Target, the flavin-dependent monooxygenase reductase subunit HsaB from Alphaproteobacteria: MLDNVPFDPRALRNAFGRFASGITVVSLTDDQDRPTGVTVSSFSSLSLDPPLCLFSLGKTQASRKWIESGAGFNVNILGHGQSAAAWQFAKPLEDKFEGLDWFPGRNGLPVIAGALCHFECTKWNLYDGGDHVIVVGHIEHFIEGDGDPLVFYRGKMATVAE

Starting design, a 92-residue minibinder: RRRRRRRRGRRRRRRRSPRSRRLERRFIRVLRRFLGSDDEELRENIREIIEFLEEADDAEEFIEFGWDFLDFLSQHGSEEIDELEELLRELQ

The two are predicted to dock like this:
Amino acid sequence: MLDNVPFDPRALRNAFGRFASGITVVSLTDDQDRPTGVTVSSFSSLSLDPPLCLFSLGKTQASRKWIESGAGFNVNILGHGQSAAAWQFAKPLEDKFEGLDWFPGRNGLPVIAGALCHFECTKWNLYDGGDHVIVVGHIEHFIEGDGDPLVFYRGKMATVAE
Amino acid sequence: RRRRRRRRGRRRRRRRSPRSRRLERRFIRVLRRFLGSDDEELRENIREIIEFLEEADDAEEFIEFGWDFLDFLSQHGSEEIDELEELLRELQ
């Protein structure tokens, strides 16, 4: 039987950072139908049939309530030239879309122009994940673009070397 | 550079205690360590985040802004991120 030894949170966080990820912005509307979003590095594919994806969101995250109460959301996979967008959605801005090119998707929710891909989702289910909530989305529509990804590795934004 | 308007909190304001002000100053001081980075984009964004935090109306707004920022970085962080999280928890 393994002992339940407490981990140093710093060591565990550093270990998680060894796994490189892409960066996404989850975009939707607030309770006044204004565009909003949140930067997320935990996106993953889940299922092809039904078509599902997931991400996790901190329970303290201000945008959590819109994801939990809303009908849907979009997931925008950022390209390597979009690090400014990644920062913008991590700030407490009144208008998180200020200065960004965006357009409404088929679901009427915001899409960030120039993304490598976006998924238009309805909410499939929510699961407790400790200090995070796991959000599962059913993919209703998606559009692929071109380019290299914005990569998150050990707390830094980077790109893929050729 | 034009300053962008911050999101206003929707919670009732609470008075800041001397302890809260001290913790907030420590939080900002730890954030300033990132200004020593050779990453220009990181430095620029950290300066803007510090400006938002310095203009927070009360401790609750400060905490909300801090968690929004840290959620982006917390799972891939550094010693600074660990210290920032601890300070936010102490503020709560």

The site centres on target Trp87 and the nearby loop from Lys91 to Glu94, extending past Gln61 to a helix bearing Arg10, Arg13 and Phe16. The binder's second and third helices surround target Trp87 and Lys91, its fourth helix faces those arginines, and its arginine-rich N-terminal loop reaches target Glu94. All structures and outcomes here are computed, and none has been checked by experiment. Each step edits the binder and is compared with the running best, initially the starting design.

Step 1 changes Ser74 to Arg, Gln75 to Phe and Leu87 to Ile, and predicted affinity is about the same. Arg74 adds a salt bridge to target Asp131, Phe75 packs against target Phe16 and His132, and binder position 87 stays off the interface. Contacts lost with target Ala62 and Trp87 may offset these gains. The edits are not kept.

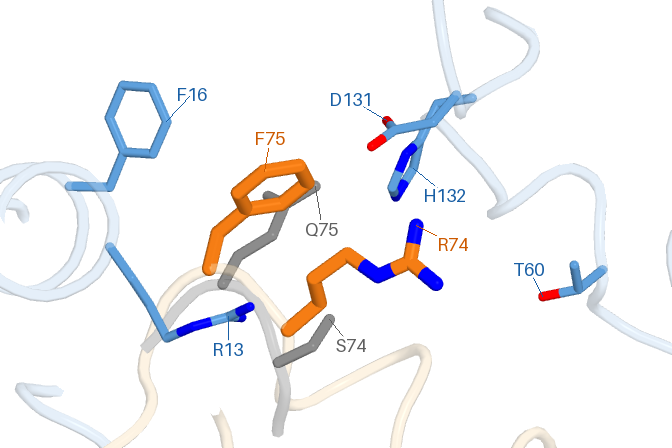
Gln75 to Phe and Ser74 to Arg near target Arg13, Phe16, Asp131 and His132, with old side chains gray, new ones orange and target residues blue. These views use one predicted model apiece and draw its polar contacts as dashes; a bond that most other predictions lack is treated as absent in the text.

Step 2, Phe52 to Ile, Phe72 to His and Gln75 to Val, gives a poorer predicted binder. Phe52 covers target Lys91, Pro92 and Leu93, whereas Ile52 reaches only the proline. His72 hydrogen-bonds to target Gln61 but leaves Trp87 and Met157, and Val75 finds no lasting partner. Reduced hydrophobic packing is a plausible cause.

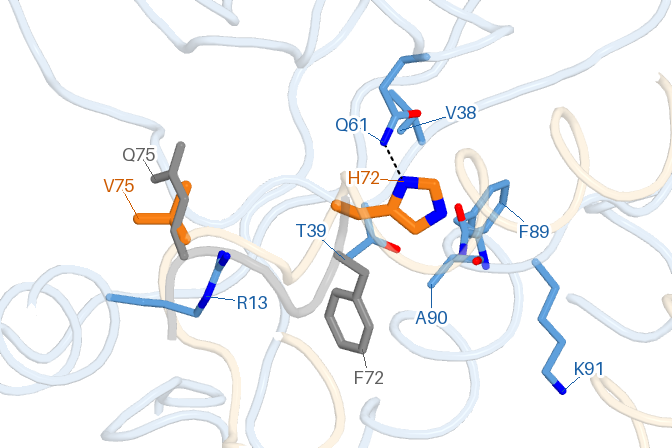
Phe72 to His and Gln75 to Val, with target Arg13, Thr39, Gln61 and Ala90.

In step 3, Asp68 to Glu, Ser74 to Arg and Asp82 to Val raise predicted affinity. In the third helix, Asp68 bonds to the backbone of target Ala62, while the longer Glu68 lies against target Lys91 and Pro92 and pairs with Lys96. Arg74 again pairs with target Asp131. Val82 stays against target Arg10 but gives up a salt bridge to Arg13. The added reach at position 68 may help, although it is not tested alone. This design becomes the running best.

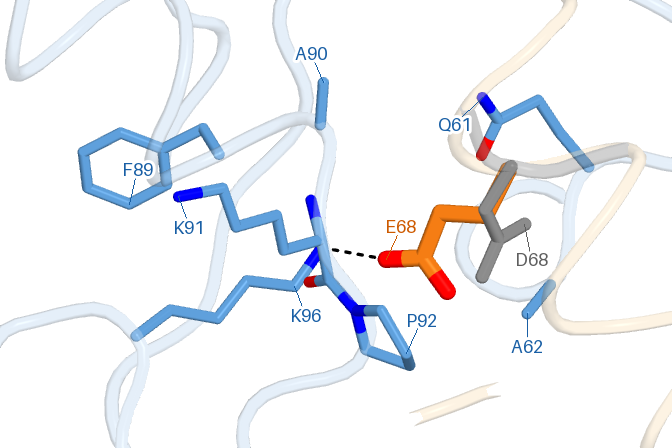
Asp68 to Glu, with target Gln61, Ala62, Lys91, Pro92 and Lys96.

With Glu41 to His, Glu68 to Val and Glu86 to Val in step 4, predicted affinity falls sharply. The variant cannot be placed reliably on the target, so its contacts are unknown. In the running best, Glu41 engages target Ser83 and Trp87, Glu68 pairs with target Lys96, and Glu86 has no stable contact, making the first two edits the likelier causes.

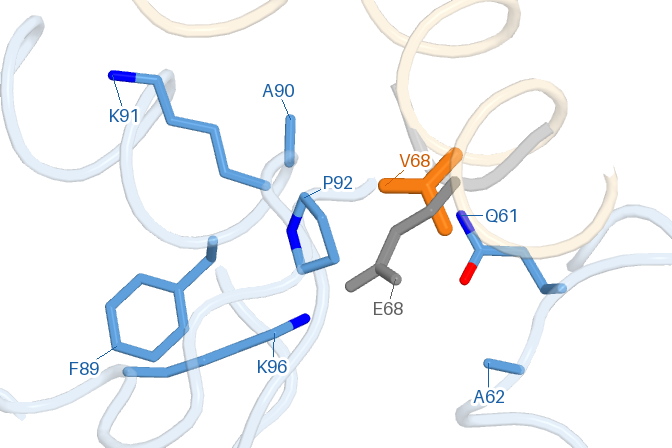
Glu68 to Val, with the variant superposed on the earlier design's pose beside target Lys91, Pro92 and Lys96.

Step 5 combines Ile50 to Leu, Leu53 to Met and Gln75 to Phe, and the result is expected to be a stronger binder. Positions 50 and 53, in the second helix, remain outside the interface. Gln75 only grazes the target, whereas Phe75 settles against target Arg13, Phe16 and Gly17, a plausible seat for an aromatic ring. The same edit accompanies no gain in step 1, so context or the other edits probably matter. All three are carried forward.

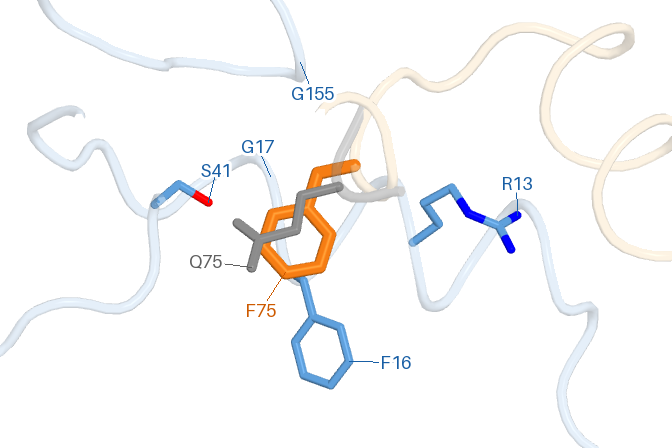
Gln75 to Phe, with target Arg13, Phe16 and Gly17.

Step 6 makes Arg8 to Tyr, Ile63 to Val and Ile81 to Val, and predicted affinity falls. Of the old residues only Ile81 even brushes the target, at Arg13, and none of the new ones holds a contact. Binder Arg3 loses target Gln88 and Leu93, but contacts at the edited positions do not explain the decline.

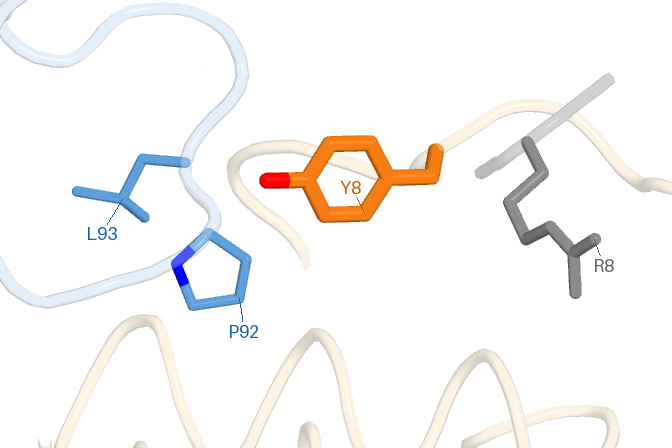
Arg8 to Tyr near target Pro92 and Leu93, with the old binder superposed on the new pose.

Arg5 to Phe and Glu48 to Leu, in step 7, produce a far poorer predicted binder. Position 5 skims the target with either side chain. Leu48, in the second helix, still rests against target Lys91 but cannot form the glutamate's salt bridge. Losing that countercharge may account for much of the drop, alongside lost packing between binder Asn45 and the same lysine.

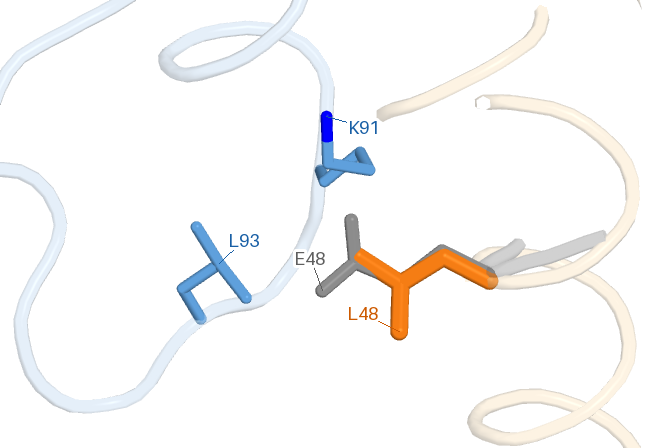
Glu48 to Leu, with target Lys91 and Leu93.

Step 8 introduces Arg6 to Phe, Phe75 to Glu and Ser78 to Ile, and the design is expected to be a much weaker binder. Phe6 lacks the backbone hydrogen bond that Arg6 makes to target Pro92, and position 78 remains marginal. Glu75 loses the packing against target Phe16, suggesting that a carboxylate is a poor substitute for a ring here, even with target Arg13 nearby.

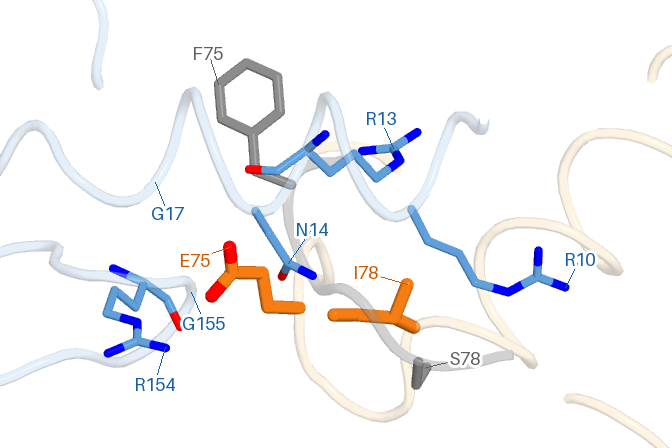
Phe75 to Glu and Ser78 to Ile near target Arg10, Arg13, Asn14 and Gly17, with the old binder superposed on the new pose.

In step 9, Arg3 to Asn and Glu68 to Trp leave predicted affinity essentially unchanged. Trp68 forfeits the salt bridge to target Lys96 but spreads over a surface including target Val38, Trp66, Lys91, Pro92 and Lys96, so packing may substitute for charge pairing. Asn3 trades a hydrogen bond with target Gln88 for bonds to Asp95 and Glu98, while binder Arg4 and Arg6 lose their backbone bonds to the target. Neither edit is retained.

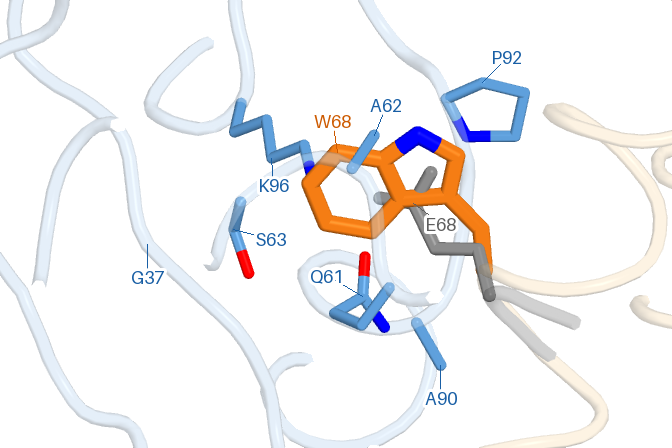
Glu68 to Trp, with target Gln61, Ala62, Ser63, Pro92 and Lys96.

Step 10 changes Arg4 to Trp, Glu41 to Met and Phe65 to Met, and predicted affinity falls. Trp4 shifts to target Pro92, abandoning a backbone hydrogen bond with Glu94. Met41 keeps contact with target Trp87 but loses the hydrogen bond to Ser83. Since Met65 preserves packing against target Pro92, the missing polar bonds seem the likelier explanation.

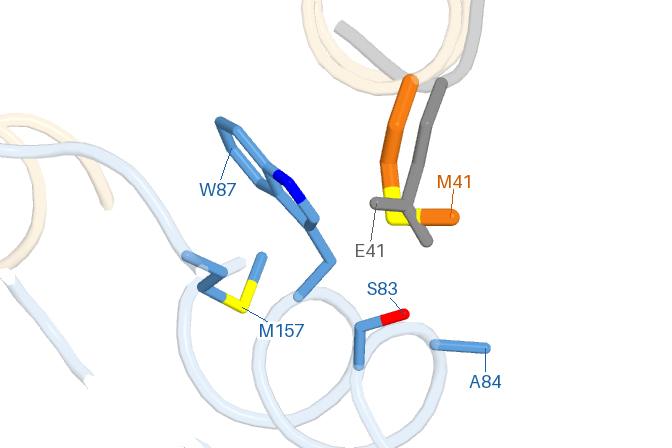
Glu41 to Met, with target Ser83, Ala84 and Trp87.

Step 11, Arg4 to Lys and His76 to Met, yields a better predicted binder. Lys4 holds target Glu94 just as arginine does, and Met76 sits more loosely than histidine near target Gly155. The benefit may therefore be indirect: binder Trp67 gains a backbone hydrogen bond to target Gln61, binder Phe72 reaches target Phe152, and binder Glu79 meets target Arg10. Both edits join the running best.

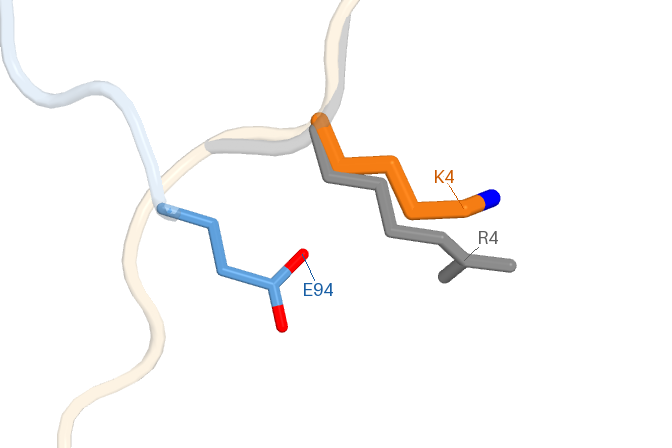
Arg4 to Lys, with target Glu94.

After Ile46 to Val, Ile49 to Val and Glu86 to Arg in step 12, predicted affinity holds roughly level. Positions 46 and 86 lie outside the interface. The shorter Val49 keeps target Lys91 but no longer reaches Trp87, while binder Phe69 now packs against both, perhaps compensating. The running best stands.

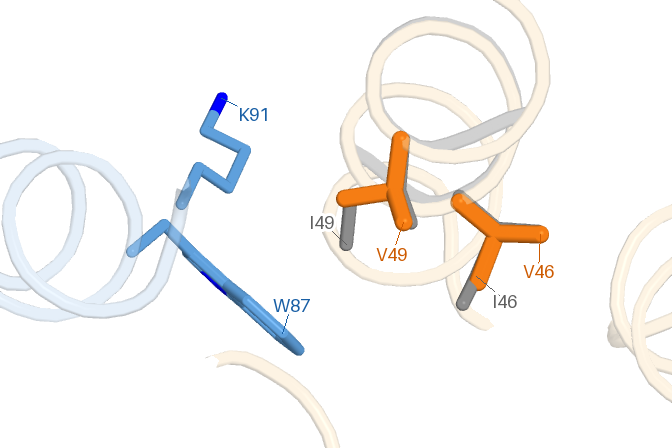
Ile49 to Val and Ile46 to Val, with target Trp87 and Lys91.

Step 13 brings Glu48 to Asp, Trp67 to Phe and Glu83 to Gln, and a weaker binder is expected. Asp48 retains the salt bridge to target Lys91, and binder position 83 stays out of contact. Phe67 still lies on target Thr60 but lacks the backbone bond to Gln61. Binder Arg3 and Lys4 also lose hydrogen bonds, so the cost may be spread across the interface.

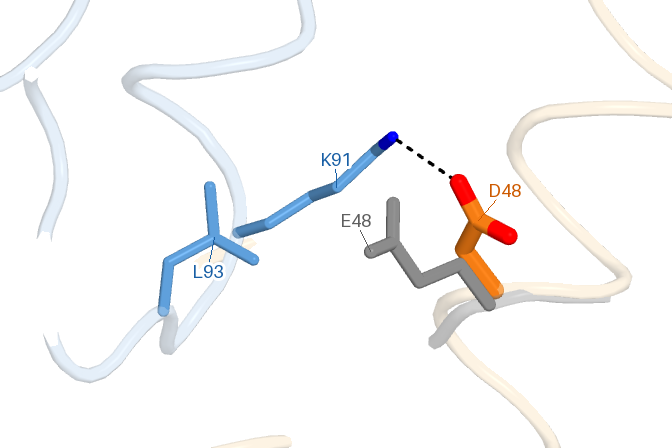
Glu48 to Asp, with target Lys91 and Leu93.

In step 14, Arg3 to Gln, Arg74 to Lys and Ile81 to Lys lower predicted affinity. Gln3 loses the hydrogen bond to target Gln88. Lys74 still bonds to target His132, but without arginine's packing there or the backbone bond to target Arg13. Lys81 places a positive charge beside that same Arg13, which is probably unfavorable.

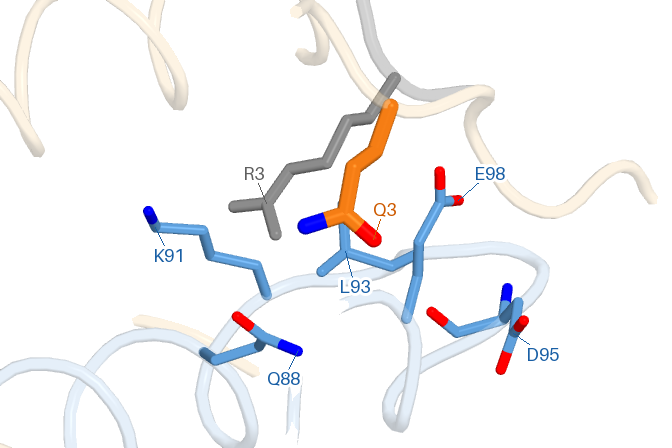
Arg3 to Gln, with target Gln88, Leu93 and Glu98.

Step 15 combines Arg3 to Gln, Glu41 to Ala and Leu73 to Ala, giving a poorer predicted binder. Both alanines withdraw packing from target Trp87, and Ala41 cannot reproduce the bond to target Ser83. Gln3 bonds to target Asp95 and Glu98 as the binder's N-terminal loop loses backbone bonds. A similar rearrangement is tolerated in step 9, which points toward the alanines.

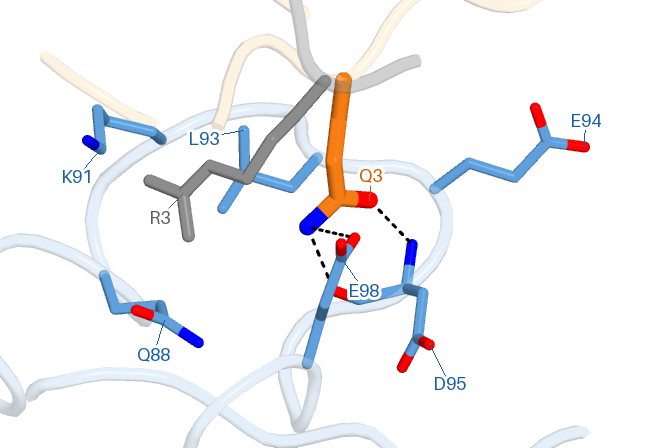
Arg3 to Gln, with target Leu93, Glu94, Asp95 and Glu98.

Ile49 to Val and Phe65 to Asp, in step 16, make little difference to predicted affinity. Val49 again lets go of target Trp87, and Asp65 still contacts target Pro92, suggesting that this third-helix position does not need a ring. The edits are not adopted.

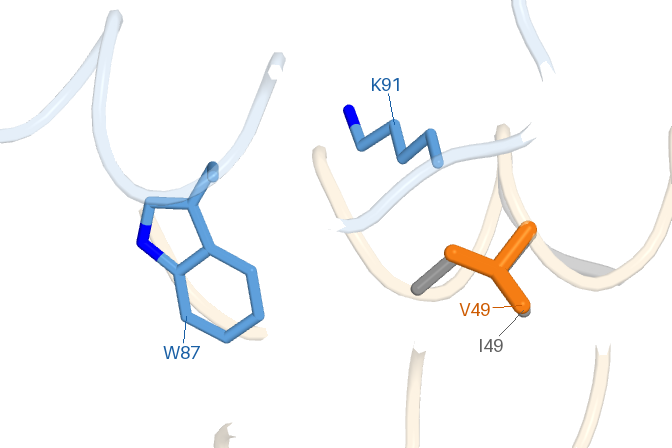
Ile49 to Val, with target Trp87 and Lys91.

Step 17 makes Glu48 to Tyr, Glu68 to Asn and Asp71 to Thr, and predicted affinity falls steeply. Tyr48 lies against target Lys91 and Leu93 without a salt bridge, and Asn68 only grazes target Lys96. Thr71 keeps a hydrogen bond to target Gln61. Removing the acidic partners of both lysines is the likeliest cause.

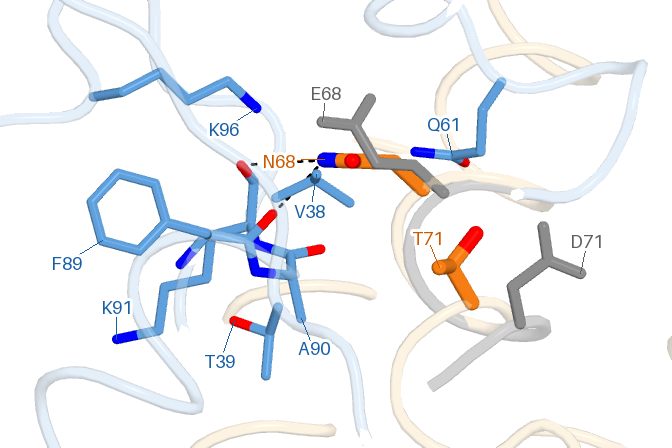
Glu68 to Asn and Asp71 to Thr, with target Gln61, Ala90, Lys91 and Lys96.

The best design overall is that of step 11, a far better predicted binder than the start, with a confidently modelled interface. It carries Arg4 to Lys, Ile50 to Leu, Leu53 to Met, Asp68 to Glu, Ser74 to Arg, Gln75 to Phe, His76 to Met and Asp82 to Val.

Final design: RRRKRRRRGRRRRRRRSPRSRRLERRFIRVLRRFLGSDDEELRENIREILEFMEEADDAEEFIEFGWEFLDFLRFMGSEEIVELEELLRELQ

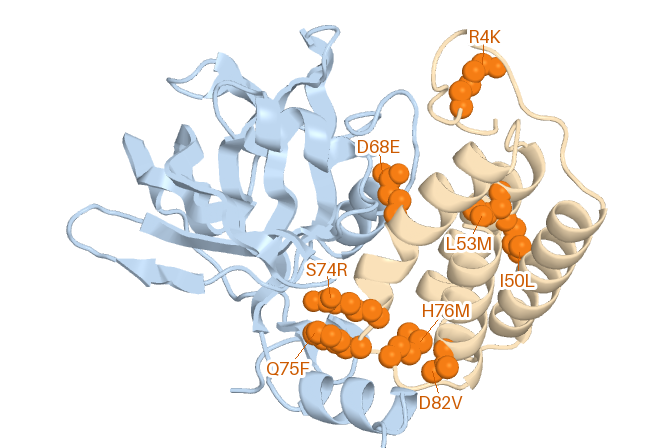
The whole final complex, with the target pale blue, the binder pale orange and side chains that differ from the start as orange spheres.

Because every step combines edits, preferences at single positions are inferences. The predictions favor a binder that complements the target's lysine-bearing loop, with Glu48 against target Lys91 and a long side chain at position 68 reaching target Pro92 and Lys96. Glutamate serves there, and tryptophan appears tolerated. They also favor large nonpolar side chains: Phe52 on that loop, Phe72 and Leu73 around target Trp87, and Phe75 on target Phe16. At the edges, the favored design keeps Glu41 bonded to target Ser83, Trp67 beside target Thr60 and Gln61, and Arg74 against target His132. Binder positions 49 and 65 appear more permissive.

The predictions disfavor uncharged replacements for Glu48, short neutral residues at position 68 and an acid at position 75, all of which accompany the largest losses. They also weigh against thinning the packing around target Trp87 and placing a lysine at binder position 81, next to target Arg13.